Interviewer: What is the starting design, and how does it sit?

The target, a Halieaceae HTH TetR-type domain-containing protein: MDKPKGNAREDILNTAERLFAENGIQNVSLREINAEAGYSAAALHYHFRSRDGLLEALLLKRQEPVMTLRAELLQPLQEERRPSVESLAEALVMPFAHPILNDPETGLTAVKFLFRAYVEQSHHGQIRKTTERSLKTFEPLLARALPDLDQTRRRSRWLLATELTFQGLANMDAIMALSKQSHARKSREQYVQTLITFIAGGLRYRG

The starting nanobody, numbered sequentially: QVQLQESGGGLVQAGGSLRLSCAASGNTSNIFVMGWYRQAPGKEREFVAAILRSGLPSYADSVKGRFTISRDNAKNTVYLQMNSLKPEDTAVYYCASNAKKYWGQGTQVTVSS

Folding the sequences together gives this model.
């Protein structure tokens, strides 16, 4: 018997996200999602049609706020001849970090899901398109911020910065526990700032 | 859902200084960028300065070194310290937030020669 209609779509999305984040996208079946969410196969088919439809809906749900906040953070940088590397690092990290700072349970699940998608589904059309858009957006800004660094090194450092962003955020609580930090909001804010500063240092390193 | 209120404009002699303020109210928890734009009569609005919630600033080339943007997060207020003012700085100065989604009413700055 399906749950009341008013939240079925959202319940299925939230359940799928949690299972994908915890177990990996390739290791979770529609059957497991239905069983955990308490909805029938018919309910899932009605809302999403297929596993791919469900995955695309979830990706859209989580990628849209990231892209929106990133565009906002990048907007003044596009007006500046020499944007700072620190501002670029913030524009890379904060769109993923902000949901964690606002609601850690939901935000950590979302970033873990996005990281799984980034790793496991790199050739998926939606993931590939988003990655290409991000590179096209950041490349000219990085070139202006780091004019003495050639394109190959800027690109590889940006890709490494992207990897560290996902790992640093997805594993935030474990890393903070190992360094004996509490999981209070203030401590998470400090960790995020540390991650941004570390990434900025890596982007501009000369040596 | 965000309201922006500018203050601090006025008349000043060339070479002088002014400090503009922009106070934000409403749904301020979602403001990551605040900034200043200006519009001289008959011209389009142009970027002046912006500041991220983190305190990281951005400036137009025409004001770099003369203007300083800062913020007070406790007051949800952004400041533009304008030094070494020139007649070319004469404009209505507008506060903006959320990538130019929200705007204040503007404050007049007039720099006499």
């Amino acid at each position: 018997m399906d749950k009341p209609k008013g939240n079925a779509r959202e319940d299925i999305l939230n359940t799928a996200e949690r299972l994908f984040a915890e177990n990996g996208i390739q290791n979770v079946s529609l059957r497991e999602i239905n069983a955990e969410a308490g909805y029938s196969a018919a309910a899932l088919h009605y809302h999403f049609r297929s596993r791919d439809g469900l995955l695309e809906a979830l990706l859209l749900k989580r990628q849209e706020p990231v892209m929106t906040l990133r565009a906002e953070l990048l907007q003044p940088l596009q007006e500046e001849r020499r944007p700072s590397v620190e501002s670029l690092a913030e524009a890379l990290v904060m769109p993923f970090a902000h949901p964690i700072l606002n609601d850690p349970e939901t935000g950590l699940t979302a970033v873990k899901f996005l990281f799984r998608a980034y790793v496991e589904q790199s050739h998926h059309g939606q993931i590939r398109k988003t990655t290409e858009r991000s590179l096209k957006t950041f490349e000219p800004l990085l070139a202006r911020a780091l004019p003495d660094l050639d394109q190959t090194r800027r690109r590889s450092r940006w890709l490494l910065a992207t990897e560290l962003t996902f790992q640093g955020l997805a594993n935030m609580d474990a890393i903070m526990a190992l360094s004996k930090q509490s999981h209070a909001r203030k401590s998470r804010e400090q960790y995020v700032q540390t991650l941004i500063t570390f990434i900025a240092g890596g982007l501009r390193y000369r040596g | 859902q965000v309201q922006l209120q500018e203050s601090g404009g006025g008349l000043v002699q060339a070479g002088g200084s002014l400090r503009l303020s922009c106070a934000a109210s409403g749904n301020t928890s979602n403001i990551f960028v605040m900034g200043w734009y200006r519009q001289a009569p008959g011209k389009e609005r142009e970027f002046v300065a912006a500041i991220l919630r983190s305190g990281l600033p951005s400036y137009a080339d025409s004001v770099k070194g003369r203007f300083t943007i800062s913020r007070d997060n406790a007051k949800n207020t952004v400041y533009l310290q304008m030094n070494s003012l020139k007649p070319e700085d004469t404009a209505v100065y507008y506060c903006a937030s959320n990538a130019k989604k929200y705007w204040g009413q503007g404050t007049q700055v007039t720099v006499s020669s």

Designer: Every structure and outcome here is computed, not measured. The binder's F32 and V33 in CDR1 cover the target's L69, E72, L73, P76 and H98, while CDR2 reaches E80, E86, S87 and E90. CDR3 meets E72 and Q75, and the framework adds contacts from Q75 to R81.

Interviewer: True or false: N30->S/F32->D/S54->I costs binding.

Designer: True, a large loss is predicted, with no reliable pose. Aspartate puts charge where F32 met the target's L69, and isoleucine cannot keep S54's hydrogen bond to E90. Either could matter.

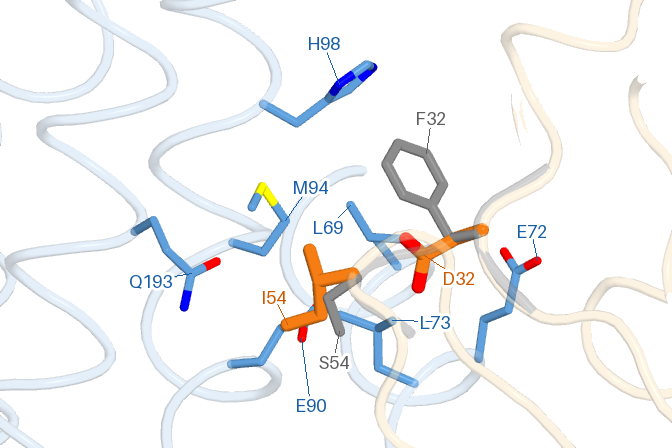
F32->D/S54->I, laid onto the earlier pose near L69, H98 and E90, with old side chains gray, new ones orange and target residues blue. Here and below, any dashes link polar atoms that lie close in one sampled model; the discussion ignores those that don't recur across predictions.

Interviewer: Is N30->L/F32->Y/P57->H likely to hurt?

Designer: Yes, badly, in the prediction. N30 and CDR2's P57 only graze the target, and tyrosine keeps F32's ring, so the old contacts don't explain why no convincing pose emerges.

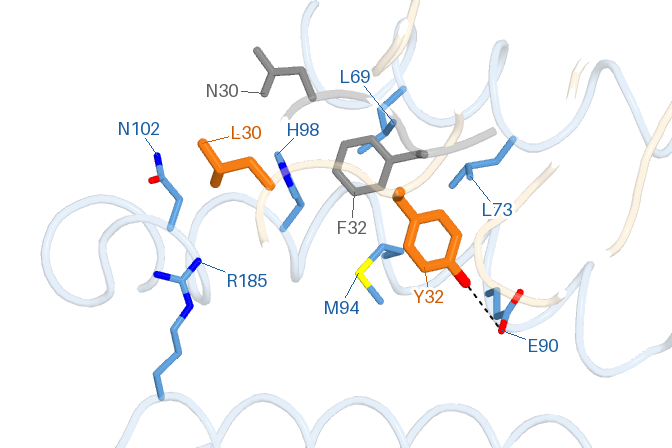
F32->Y/N30->L near the target's L69, M94 and H98.

Interviewer: With L52->H, would binding get stronger?

Designer: No, it is predicted to weaken greatly, and placement becomes uncertain. L52 in CDR2 rests against the target's S87, and a polar ring may suit that spot poorly.

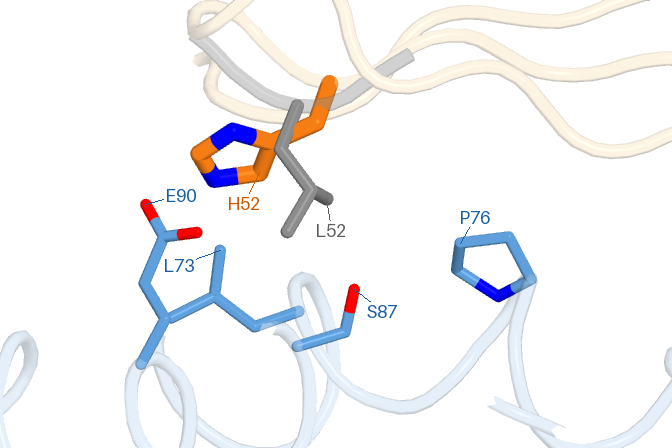
L52->H beside the target's L73, P76, S87 and E90.

Interviewer: True or false: F32->Y/L52->F/P57->A loses binding.

Designer: False; predicted binding improves, making this the running best. F52 extends beyond the target's S87 to L73, L77 and E90. Y32 adds L73 and M94 and hydrogen-bonds to H98, while A57 makes no lasting contact. The rings plausibly cover more hydrophobic surface, though this round cannot divide the credit.

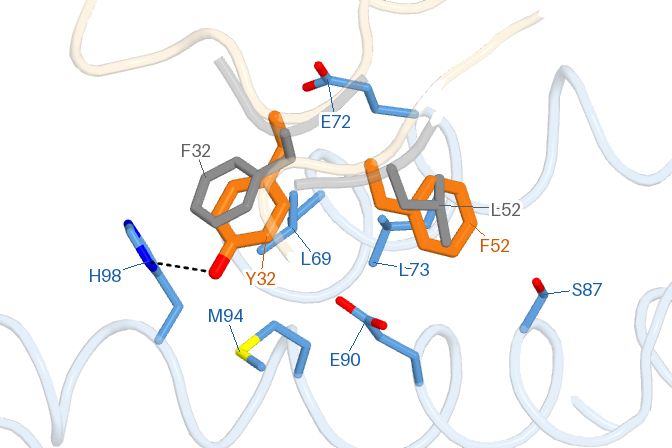
F32->Y/L52->F among the target's L73, S87, M94 and H98.

Interviewer: Does L56->N harm the interaction?

Designer: No, it should help, according to the model, and it is carried forward. This CDR2 leucine lay against the target's acidic E86 and E90. Asparagine hydrogen-bonds to E90, apparently a better match, even though CDR1's backbone bonds to E72 disappear.

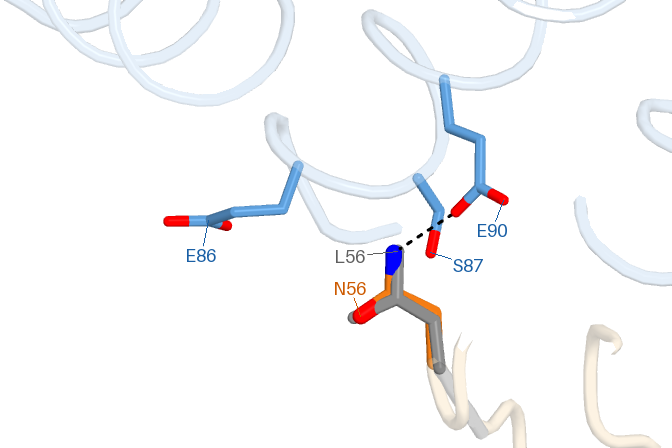
L56->N near the target's E86, S87 and E90.

Interviewer: Would A50->S/F52->T/A99->G strengthen binding?

Designer: No, predicted binding falls sharply. S50 in CDR2 nearly loses the target's P76, and T52 only brushes L73 and E90. G99 in CDR3 trades packing against E72 and Q75 for a backbone bond to E72. Lost nonpolar contact is a likely cause.

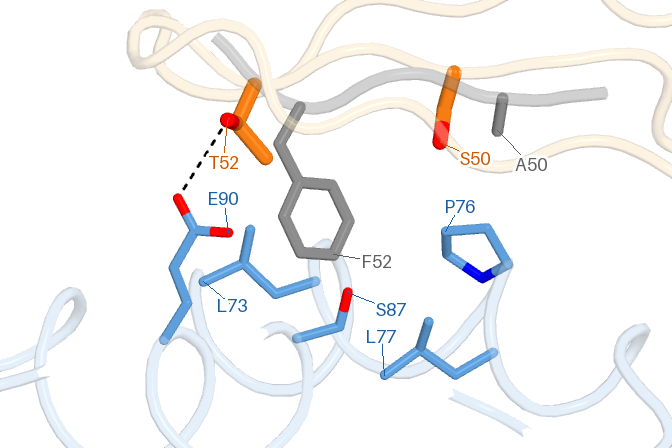
F52->T/A50->S facing the target's L73, P76 and L77.

Interviewer: True or false: V33->G/S58->D/Y59->G weakens binding.

Designer: True, the predicted loss is large, and no pose is trustworthy. G33 removes a side chain that met the target's E72, L73 and P76. CDR2's S58 and the Y59 backbone both bonded to E80, which aspartate might repel.

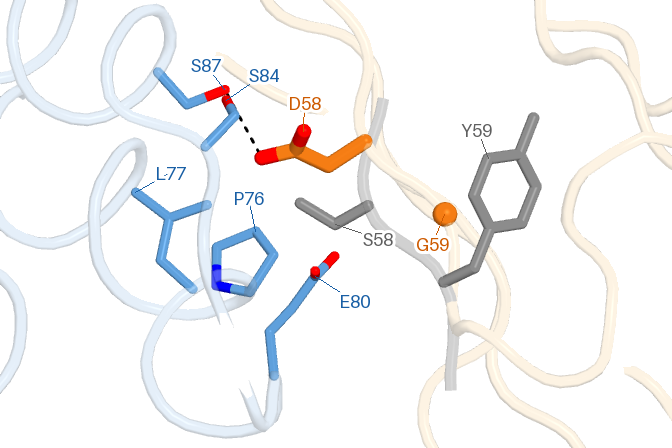
S58->D/Y59->G near the target's L77 and E80.

Interviewer: Is N30->S/V33->T/F52->M likely to do damage?

Designer: Yes, predicted binding drops. Position 30 stays peripheral, and T33 gains a backbone bond to the target's E72 but loses L73. M52 keeps phenylalanine's partners, so the contacts give no clear explanation.

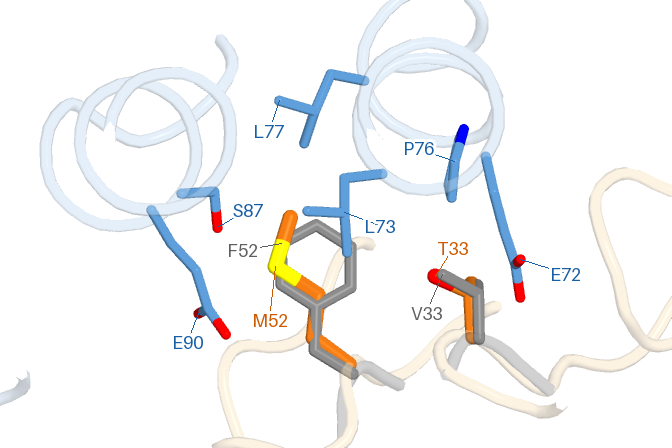
F52->M/V33->T near the target's E72, L73 and L77.

Interviewer: If the binder carried Y32->W/S58->H/A99->K, would it bind better?

Designer: No, it is expected to bind worse. In the running best, Y32 touches the target's L73 and now hydrogen-bonds to E90; tryptophan does neither. H58 adds P76, L77 and S87, and K99 adds A71, but F52 loses L77. The larger side chains may disturb the fit.

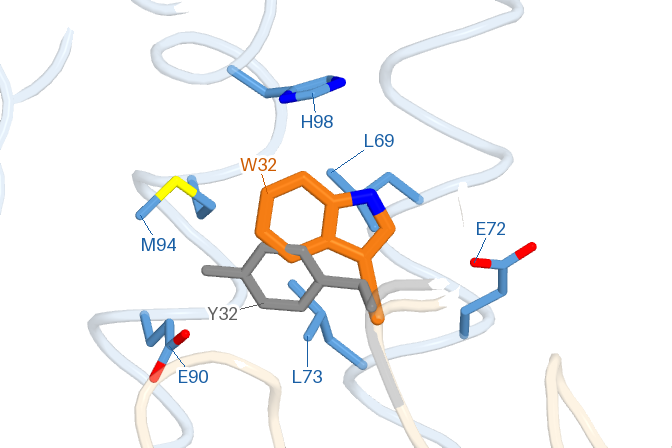
Y32->W beside the target's L69, L73, E90 and M94.

Interviewer: True or false: Y32->F/F52->Y/S54->R sacrifices binding.

Designer: True, heavily, in the model. R54 forms a salt bridge with the target's E90 and a hydrogen bond to Q193. However, positions 32 and 56 lose their bonds to E90, and Y52 leaves L77, S87 and E90. The salt bridge seems insufficient compensation.

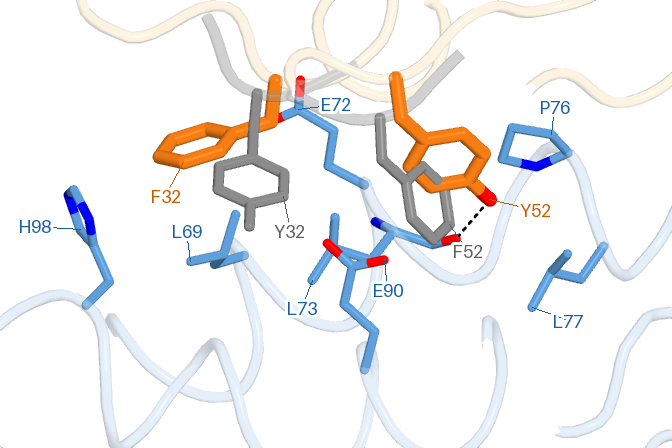
Y32->F/F52->Y near the target's L73, L77 and E90.

Interviewer: Does Y32->F alone hurt?

Designer: Yes, predicted binding is much weaker. The ring still meets the target's L69 and M94 and picks up H98, but loses L73 and the hydrogen bond to E90. That suggests the hydroxyl helps anchor CDR1.

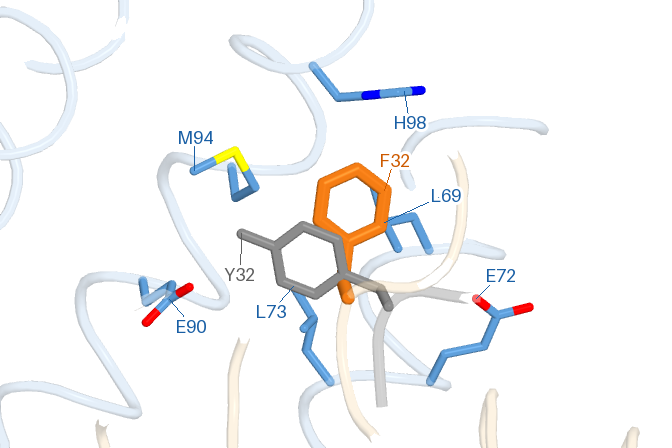
Y32->F near the target's L69, E90, M94 and H98.

Interviewer: Would N30->S/V33->T/N98->G tighten binding?

Designer: Yes, in the prediction, and it becomes the running best. T33 keeps the target's L73 and bonds to E72 through both backbone and side chain, while Y32 regains its backbone bond there. S30 and CDR3's G98 only skim E72. The first two mutations fared worse alongside F52->M, so keeping F52, shrinking position 98, or both may matter.

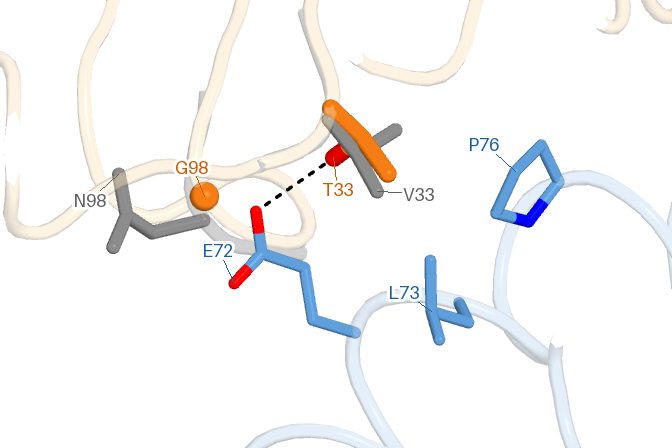
V33->T/N98->G near the target's E72, L73 and P76.

Interviewer: True or false: S54->K reduces binding.

Designer: True, the model shows a steep loss and cannot settle on a pose. Serine hydrogen-bonds to the target's E90. Lysine offers a complementary charge but may be too long for the space.

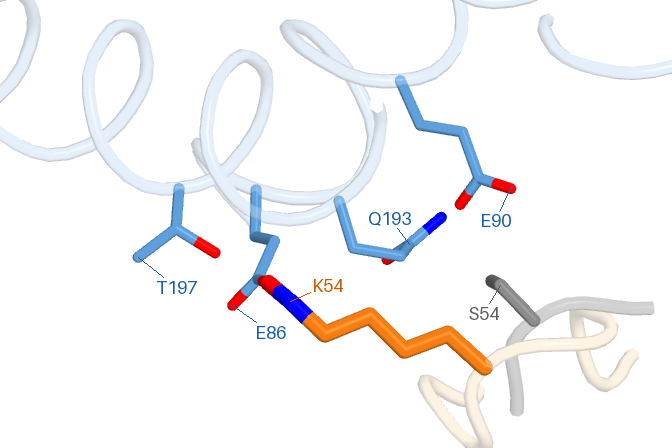
S54->K near the target's E86, E90 and Q193.

Interviewer: Is T33->N/S58->N/K100->N likely to impair binding?

Designer: Yes, severely, by prediction. N33 still bonds to the target's E72 but loses L73. N58 switches its hydrogen bond from E80 to S87, and N100 in CDR3 nearly lets go of Q75. F52 also loses L77, so the damage may be shared.

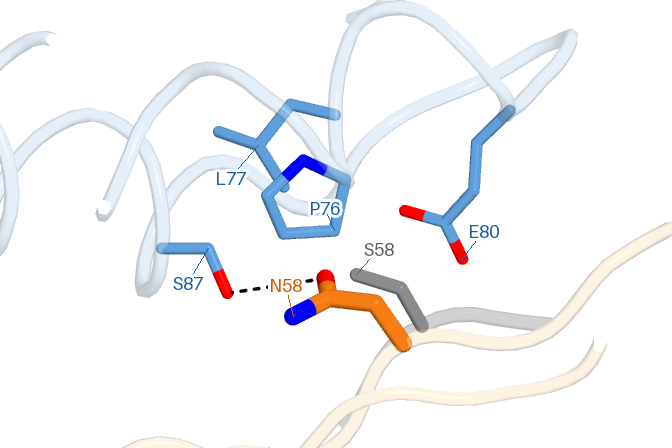
S58->N beside the target's L77, E80 and S87.

Interviewer: Would reverting with F52->L improve binding?

Designer: No, predicted binding is far weaker. Leucine keeps the target's L73 and E90 but misses L77 and S87, and a new salt bridge from K100 to E79 doesn't rescue it. This lone mutation argues that the ring's reach matters.

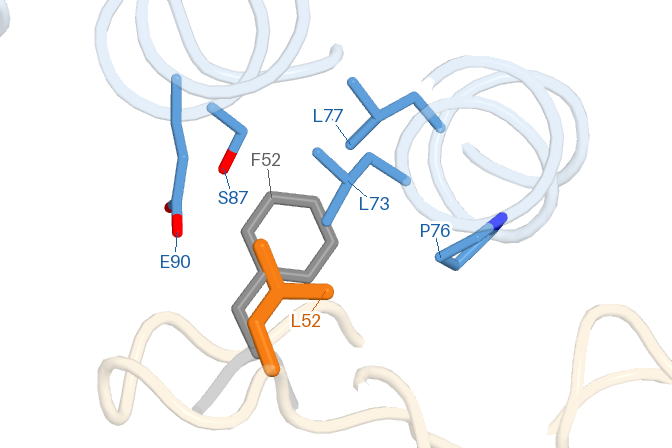
F52->L facing the target's L73, L77, S87 and E90.

Interviewer: True or false: T33->S/S58->L/A99->N gives up binding.

Designer: True, a great deal in the model. S33 lacks threonine's methyl group and loses the target's L73. L58 gains P76 and L77 but cannot bond to E80, and N99 loses Q75. The framework's Y37 and F47 also release Q75 and P76, suggesting wider disruption.

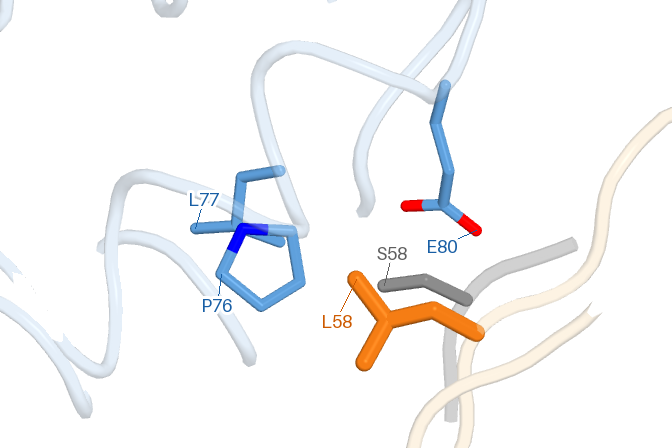
S58->L beside the target's P76, L77 and E80.

Interviewer: Does F52->L/S54->T/S58->V hurt the interaction?

Designer: Yes, predicted binding falls far, with no dependable pose. F52->L is already costly alone. Valine also removes the hydroxyl that bonded to the target's E80, and threonine adds bulk beside E90, but their separate effects are unknown.

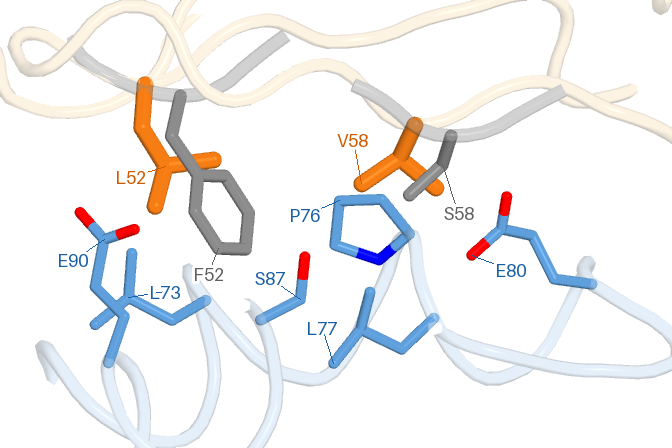
F52->L/S58->V near the target's L73, L77, E80 and E90.

Interviewer: Which design is best overall?

Designer: The one carrying N30->S/F32->Y/V33->T/L52->F/L56->N/P57->A/N98->G. It is predicted to bind far better than the start, with a confidently modelled interface.

Its sequence: QVQLQESGGGLVQAGGSLRLSCAASGNTSSIYTMGWYRQAPGKEREFVAAIFRSGNASYADSVKGRFTISRDNAKNTVYLQMNSLKPEDTAVYYCASGAKKYWGQGTQVTVSS

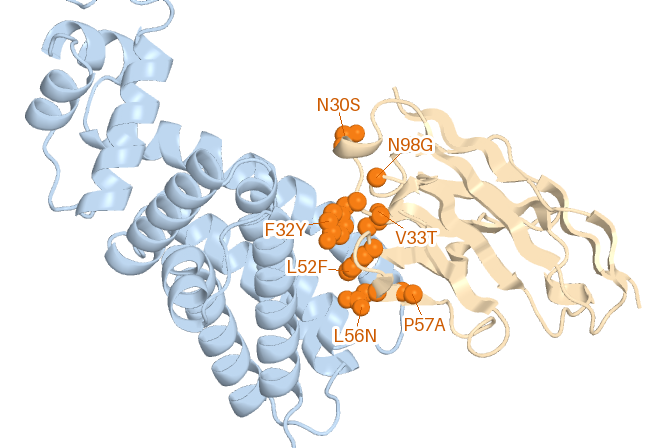
The final complex, with the target pale blue, the binder pale orange and side chains that differ from the start as orange spheres.

Interviewer: What does this target want from a binder?

Designer: The predictions favor rings over its hydrophobic patch and small polar groups beside its glutamates. The binder's Y32 covers the target's L69, L73 and M94 while bonding to E90, and F52 spans L73, L77, S87 and E90. S54 and N56 supply further hydrogen bonds to E90. Single mutations support those four choices.

With less direct evidence, the predictions favor T33 against the target's E72 and L73, S58 bonding to E80, and compact alanines at 50 and 99. The binder's Y37, F47, D61 and K100 maintain contacts with Q75, P76, E79 and R81.

The changes to avoid are removing Y32's hydroxyl, replacing F52 with something smaller or more polar, and enlarging S54, even with a complementary charge. Every replacement of S58 also fares worse, though always alongside other mutations.